Biochemist: The target is a nitroreductase from Selenomonadaceae, with this sequence: MNNLLRNVLTRRSIHSFDTRQIKDEELTEILESGKLISTAVKNQPWHFTVIQNKSVLSKINAKNSEAFLAYGHDLFKDRQSEEPFNFLKNAPTLLIISGKNDIKYAQDAANTVFGSMMLAAEKFGIGSCWTHSLKILFDSQEGKEIVDEISLPPLYTPLCAGVFGYKEAISSPGAVCLNDDIVHIIR

The starting minibinder is: SMRKYIKSIVKEIQRRLEKEVKIIDAIEDEKLKELYTELVIDNLADFLYDMVLLPLGEDINPMEYVD

Predicted starting complex, target first:
């Protein structure tokens, strides 16, 4: 357990994306990977919102930064910069997975669906990361406009979100060196 | 305070890891276990980044806030 915590806390972030948009056929394969997993949660058809418009992405990032500053109130009062936090990490594609908000385990299932898409993206050299801060936006007054604009089906709410983009060359850390202490086999 | 906030985020990561370890330990397929473990690490590292490193400073050492 302590070794997993150390791995999380010391993991070097690879949140630097090429500005080029991913290809439509690559996006399609990423989405199909997520749709394949969706059959595992009966009665919960997922809704996928893909945002690739640079102006819309910038608006979402600005509103998310605003919501995060409000969430942190006194913690951020000394911040001198008025530029938004870069929560989308300049990635050219944002994907939002939504589902019905009354289904147990919907959050865990949505994360699994996104994880499948992350794996599918790797074969094209497309990196990805969750954008956990967007939950603050979606739960906030500032986020109501955004949620309304993406026209979700009735009773649907955003469950998780993340970004995709081509990895910058060599700026990514190498292969993760997993610690042997993260495995315990009880036979 | 900033210290208290960061500590609360680290504690939340610890709490989520305790749940995930039970799932990881139940996976019998070794390749699936490795893949799932990497996704858990990535998910929580991205959470730490969004909630602490990005808004407060990338030079923060989260290890200093573990009990």
């Amino acid at each position: 357990m302590n070794n997993l915590l150390r791995n999380v806390l010391t993991r070097r972030s690879i949140h630097s994306f090429d500005t080029r948009q991913i290809k439509d056929e690559e996006l399609t394969e990423i989405l199909e990977s997520g749709k394949l997993i969706s059959t595992a949660v009966k009665n919960q058809p997922w809704h996928f919102t893909v945002i690739q418009n640079k102006s819309v992405l910038s608006k979402i990032n600005a509103k998310n930064s605003e919501a995060f500053l409000a969430y942190g109130h006194d913690l951020f009062k000394d911040r001198q910069s008025e530029e938004p936090f870069n929560f989308l990490k300049n990635a050219p594609t944002l994907l939002i997975i939504s589902g019905k908000n009354d289904i147990k385990y919907a959050q865990d299932a949505a994360n699994t669906v996104f994880g499948s898409m992350m794996l599918a993206a790797e074969k094209f050299g497309i990196g990805s990361c969750w954008t956990h801060s967007l939950k603050i936006l979606f739960d906030s007054q500032e986020g109501k406009e955004i949620v309304d604009e993406i026209s979700l089906p009735p009773l649907y709410t955003p469950l998780c979100a993340g970004v995709f983009g081509y990895k910058e060359a060599i700026s990514s850390p190498g292969a993760v060196c997993l610690n042997d202490d993260i495995v315990h086999i009880i036979r | 305070s900033m210290r208290k906030y960061i500590k609360s985020i680290v504690k939340e990561i610890q709490r989520r890891l305790e749940k995930e370890v039970k799932i990881i330990d139940a996976i019998e397929d070794e390749k699936l276990k490795e893949l799932y473990t990497e996704l858990v690490i990535d998910n929580l590292a991205d959470f730490l980044y969004d909630m602490v490193l990005l808004p407060l400073g990338e030079d923060i050492n989260p290890m200093e806030y573990v009990d």

Structural biologist: All the structures and effects we discuss come from computation, with none measured by experiment.

Biochemist: What does E38→V/L54→Q do to the binder?

Structural biologist: It is predicted to be harmless, with no gain either, so the parent sequence stays. In the binder's second helix, valine gives up E38's salt bridge to target R11, while Q54 keeps leucine's contact with target N86 but loses F87. Neither lost contact seems essential.

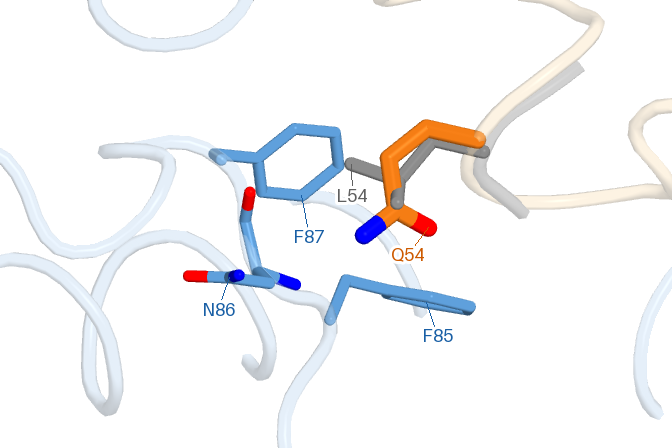
L54→Q beside target F85, N86 and F87, with the old side chain gray, the new one orange and target residues blue. The close-ups each come from a single predicted structure, whose polar contacts are dashed; only those that persist from model to model count as bonds in the text.

Biochemist: And L54→F by itself?

Structural biologist: That is expected to be a weaker binder. The complex cannot be modelled reliably, but a rigid ring may fit poorly where leucine meets the target's N86 and F87 loop.

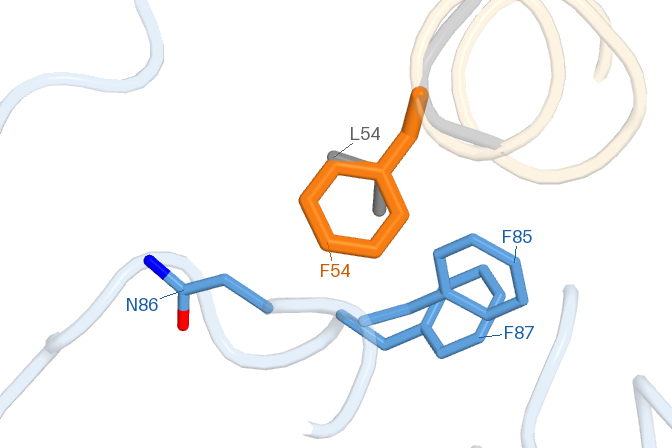
L54→F overlaid on the parent's pose, near target F85, N86 and F87.

Biochemist: How does Y49→K/P55→T fare?

Structural biologist: The calculation disfavors it and leaves its placement uncertain. Binder Y49 lies against target S13, H15 and K89, and binder P55 against target F68, F76 and F85. Lysine could repel K89, and polar threonine may suit those aromatic rings less well.

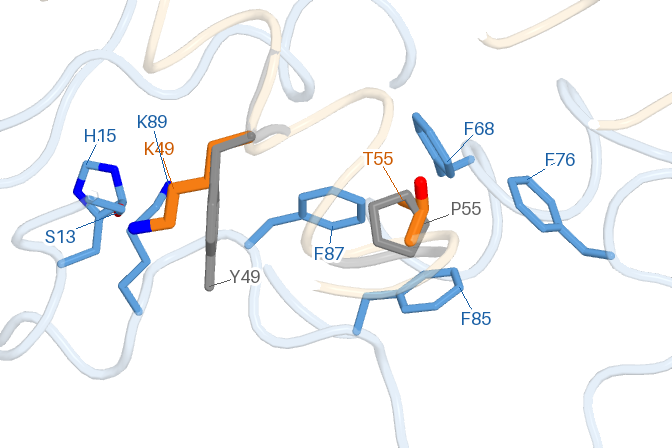
Y49→K/P55→T overlaid on the parent's pose, with target S13, H15, K89, F68, F76 and F85.

Biochemist: What about I41→Y/L54→F?

Structural biologist: It is predicted to bind much worse, with no dependable pose. The drop exceeds that for L54→F alone, implicating tyrosine. Binder I41 nestles among target L4, N7, V8 and R11, where a large ring probably lacks room.

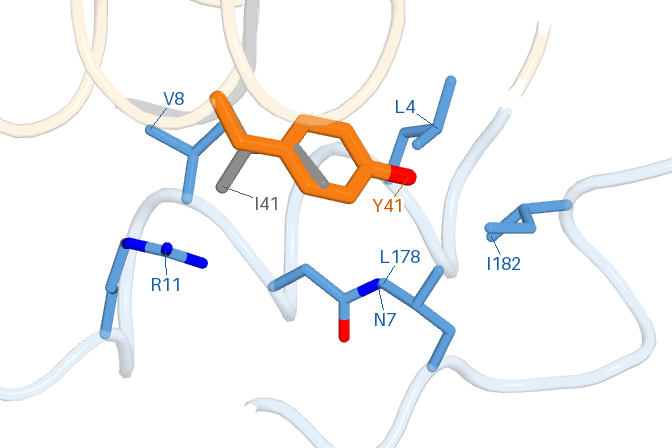
I41→Y overlaid on the parent's pose, among target L4, N7, V8 and R11.

Biochemist: What happens with K31→E/L54→N?

Structural biologist: The pair is predicted to impair binding, and the geometry is again unresolved. Binder K31 has no lasting target contact. Asparagine might be too short to replace L54 against target N86 and F87, whereas the longer glutamine was tolerated, but the charge reversal could also matter.

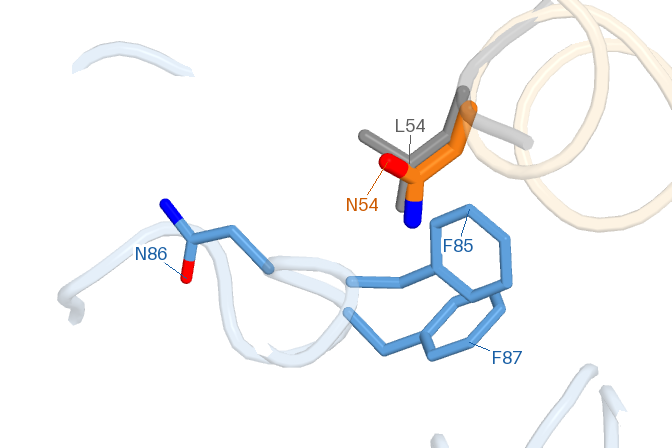
L54→N overlaid on the parent's pose, near target F85, N86 and F87.

Biochemist: And D25→E/I41→A?

Structural biologist: Those swaps are predicted to be harmful. Binder position 25 stays clear of the target, but A41 reaches only target R11, abandoning L4, N7 and V8. Hydrogen bonds to target H132 and S133 also disappear. Alanine probably leaves isoleucine's space underfilled.

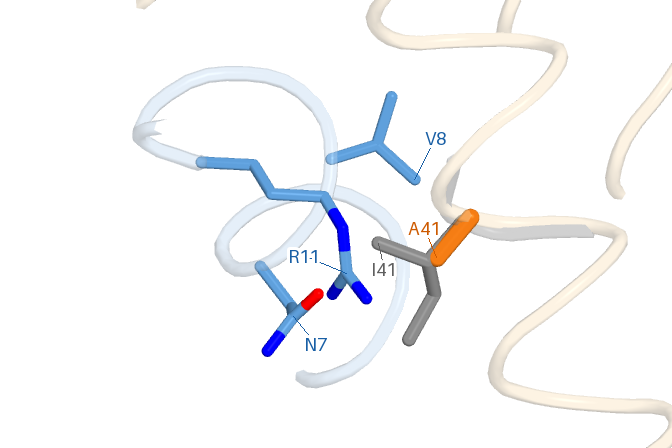
I41→A near target N7, V8 and R11, with the old binder overlaid on the new pose.

Biochemist: What comes of E38→F/Y49→G?

Structural biologist: We expect a weaker binder. F38 only brushes target R11, and binder I41 loses that arginine too. Glycine removes Y49's packing on target S13, H15 and K89 and may loosen the helix. I suspect glycine more, since an earlier candidate tolerated losing the E38 salt bridge.

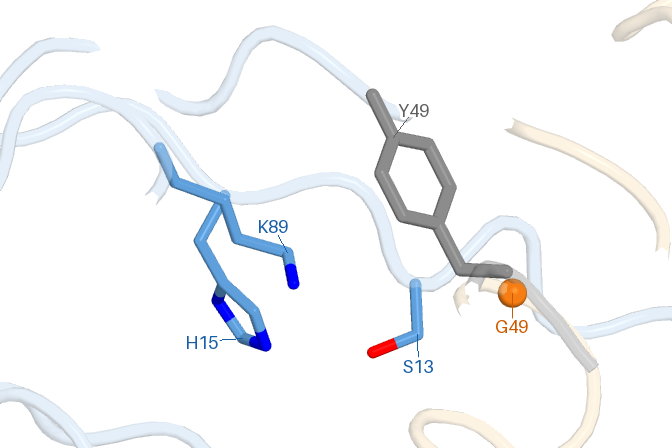
Y49→G beside target S13, H15 and K89.

Biochemist: How about I13→L/F47→Y?

Structural biologist: This candidate is predicted to improve binding and becomes the parent sequence. In the binder's first helix, I13 only grazed target L5, V8 and L9, whereas leucine settles onto V8. Y47 keeps the ring contact with target H132, and binder D46 and D50 gain packing on target W130 and T131. A snugger fit is plausible, though neither swap can claim the credit alone.

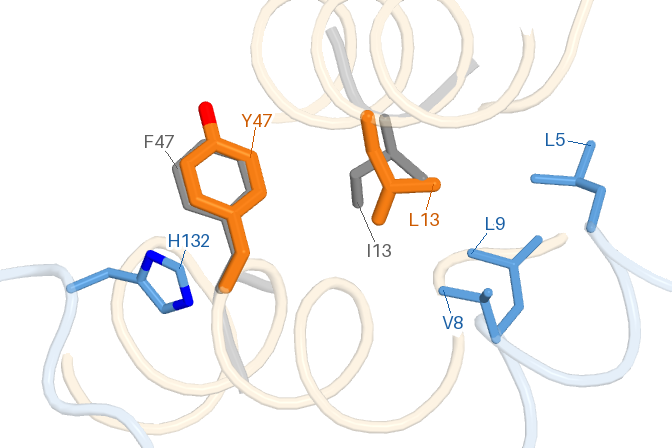
I13→L/F47→Y with target L5, V8, L9 and H132.

Biochemist: What does L13→V do from there?

Structural biologist: It is strongly disfavored by the calculation, which finds no trustworthy arrangement. Valine may be too short to reach target V8. Like isoleucine, it also branches close to the backbone, which suits a helix less well than leucine's shape.

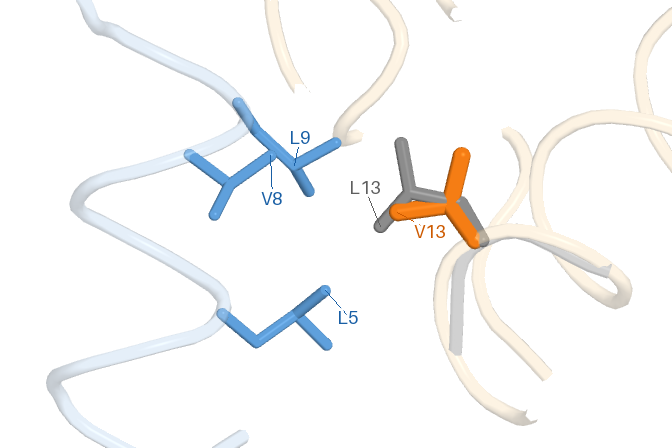
L13→V overlaid on the parent's pose, near target L5, V8 and L9.

Biochemist: And N43→L/Y49→I?

Structural biologist: That is predicted to bind worse, and in a different pose. Binder N43 packed on target W130 and hydrogen-bonded to H132; leucine, whose side chain cannot form such bonds, ends up skimming target R79 and E83. I49 keeps target H15 but loses K89. The asparagine may help set the binder's orientation.

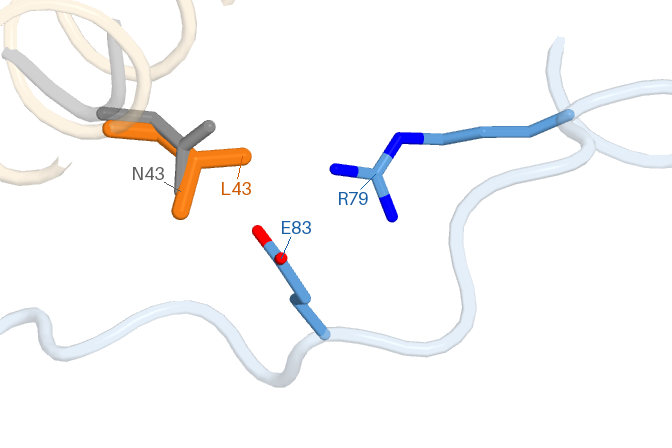
N43→L near target R79 and E83, with the old binder overlaid on the new pose.

Biochemist: What is the result for P55→M/P62→I?

Structural biologist: It is predicted to be very harmful, and no convincing complex emerges. Binder P55 sits against target F68, F76 and F85, and P62, in the binder's final loop, against target L9. Both replacements are hydrophobic, so the prolines' compact shape or backbone restraint may be what counts.

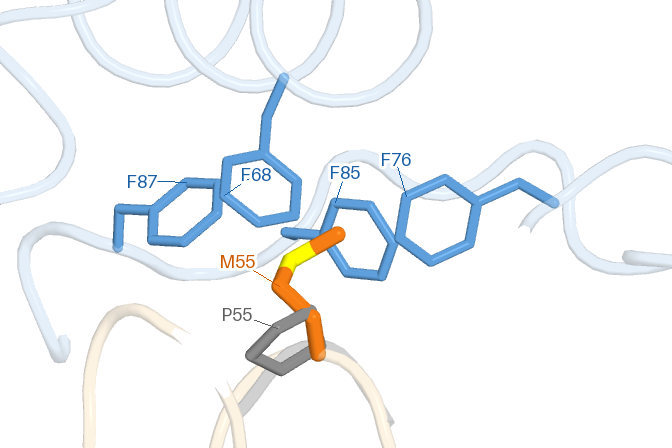
P55→M overlaid on the parent's pose, beside target F68, F76, F85 and F87.

Biochemist: What about M2→Q?

Structural biologist: The calculation strongly favors it, so it joins the parent sequence. At the start of the binder's first helix, methionine rested on target L75, which glutamine hardly reaches. Binder N43 also loses a hydrogen bond to target H132, and binder D50 its packing on target T131. The contacts do not explain this gain.

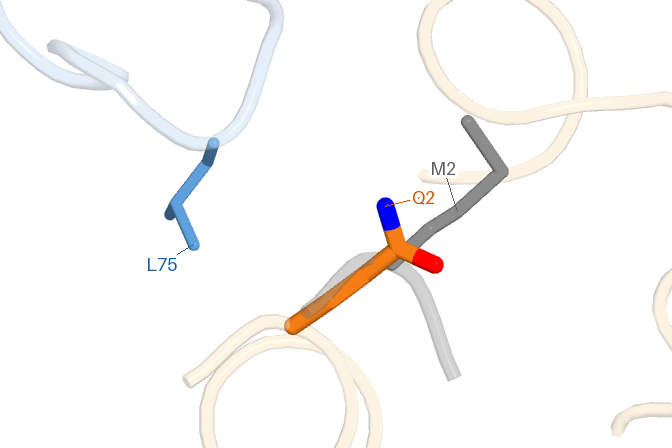
M2→Q beside target L75.

Biochemist: How does R16→K/D46→S compare?

Structural biologist: Predicted binding is essentially unchanged, and the swaps are not kept. Lysine drops binder R16's faint contact with target H132. S46 trades aspartate's packing on target C129 for a hydrogen bond to H132, and the backbone of binder Y47 adds another. These changes may offset one another.

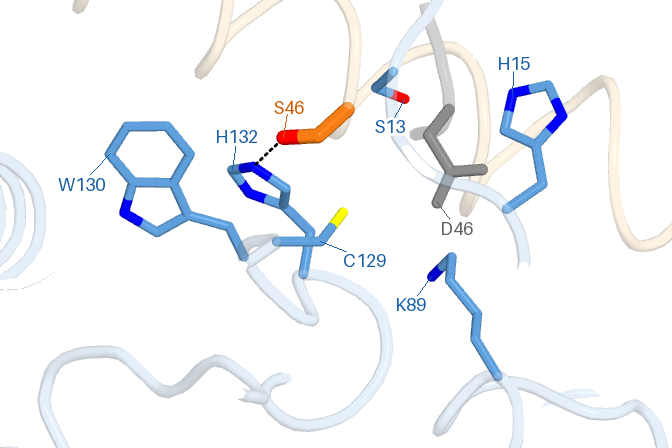
D46→S among target S13, C129, W130 and H132.

Biochemist: And E18→L/L53→F?

Structural biologist: This is expected to be a much weaker binder. Position 18 touches target M1 either way, and position 53 has no persistent target contact either way, so the contacts offer no explanation. The added hydrophobic bulk might disturb the binder's own fold.

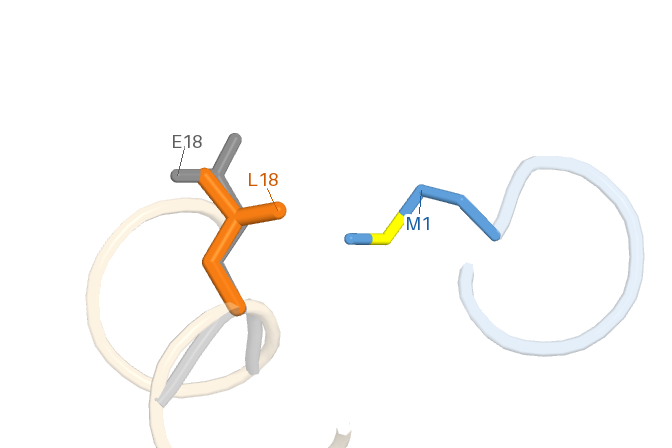
E18→L near target M1, with the old binder overlaid on the new pose.

Biochemist: What does L39→R give?

Structural biologist: It is predicted to impair binding. Leucine packed on target L119, while arginine only glances off target M118. Binder R15 gains a salt bridge to target D108, and binder M63 reaches target M1, apparently without compensating. This nonpolar stretch of target helix probably suits a charge poorly.

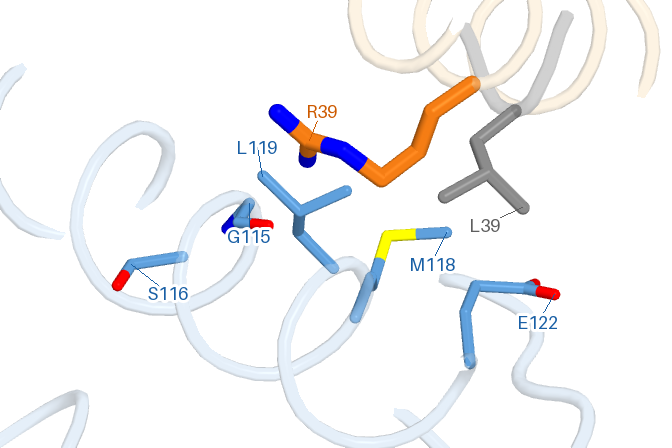
L39→R near target G115, M118, L119 and E122.

Biochemist: How about V10→I/Q14→E?

Structural biologist: The pair is predicted to be helpful and is carried into the parent sequence. In the binder's first helix, I10 just reaches target L9, which valine did not, and E14 keeps glutamine's packing on target L5. Binder M63 also gains target M1. Fuller coverage of the target's N-terminal end may help, but the swaps' contributions cannot be separated.

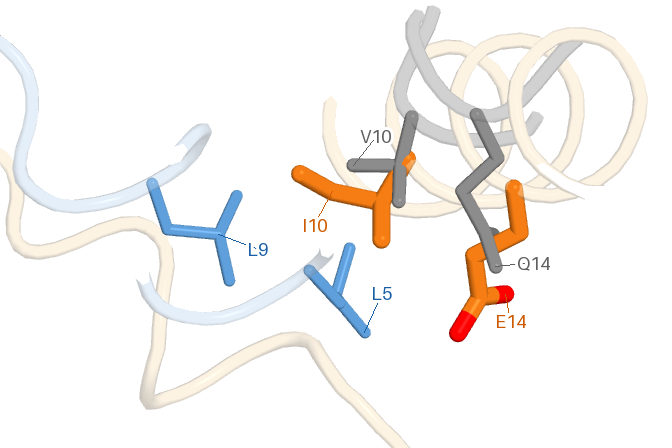
V10→I/Q14→E beside target L5 and L9.

Biochemist: What happens with I41→S/L48→I?

Structural biologist: That candidate is predicted to bind far worse. Serine, like alanine, retains only target R11, losing L4, N7 and V8, and I48 loses leucine's contact with target L9. Binder L39 picks up target W130, but that seems little compensation for the lost hydrophobic packing.

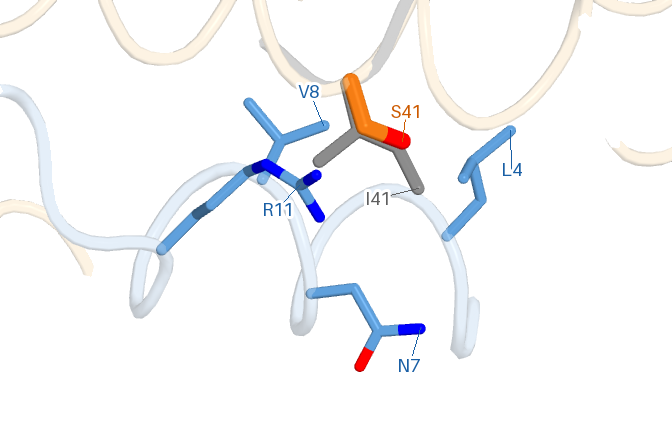
I41→S among target L4, N7, V8 and R11.

Biochemist: And D50→W?

Structural biologist: The calculation heavily disfavors it and cannot place the binder with confidence. Binder D50 forms a salt bridge with target K89 and a hydrogen bond to the backbone of target H132. Tryptophan lacks that carboxylate and is probably too bulky for the site.

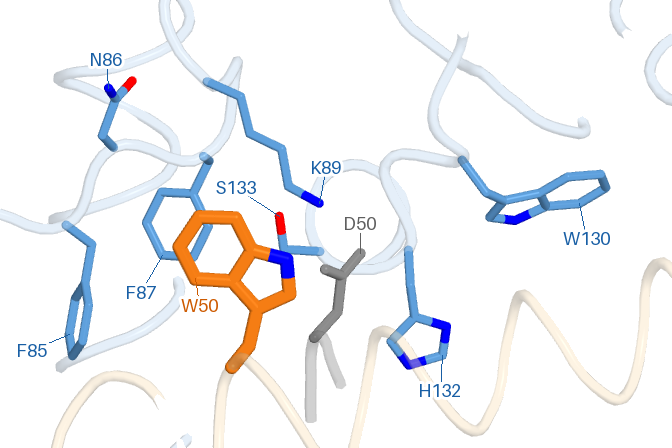
D50→W near target K89, W130, H132 and S133.

Biochemist: Which design comes out best overall?

Structural biologist: The one carrying M2→Q/V10→I/I13→L/Q14→E/F47→Y, which has a confidently modelled interface and is predicted to bind much better than the start. Its sequence is: SQRKYIKSIIKELERRLEKEVKIIDAIEDEKLKELYTELVIDNLADYLYDMVLLPLGEDINPMEYVD

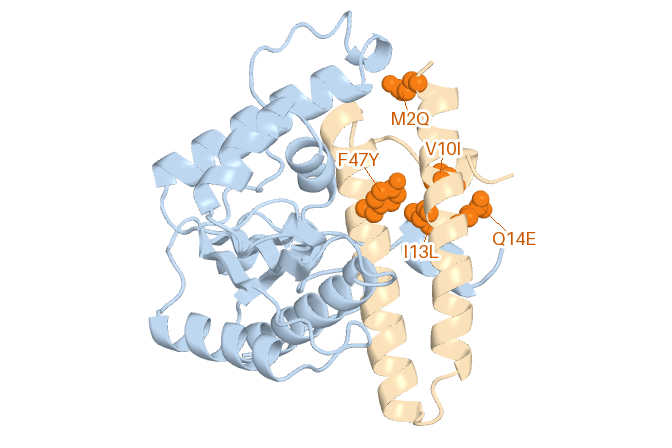
The final complex, with the target pale blue, the binder pale orange and the changed side chains as orange spheres.

Biochemist: So what does this target want from a binder?

Structural biologist: The predictions favor well-fitted aliphatic side chains against the target's N-terminal helix, around L4, L5, V8 and L9, supplied by binder L13, L17, I41, L44 and L48. They also favor leucine at binder position 39, against target L119, and retaining P55 against the target's phenylalanines.

In the polar center, they favor binder D50 paired with target K89, N43 beside target W130 and H132, and aromatic rings at binder 47 and 49, although the evidence for 43, 47, 49 and 55 comes from paired swaps. Glutamine is preferred to methionine at binder position 2, for unclear reasons, and positions 38 and 46 appear to have some latitude.

On these predictions, avoid valine at binder 13, arginine at 39, tiny or bulky aromatic residues at 41, tryptophan at 50 and phenylalanine at 54.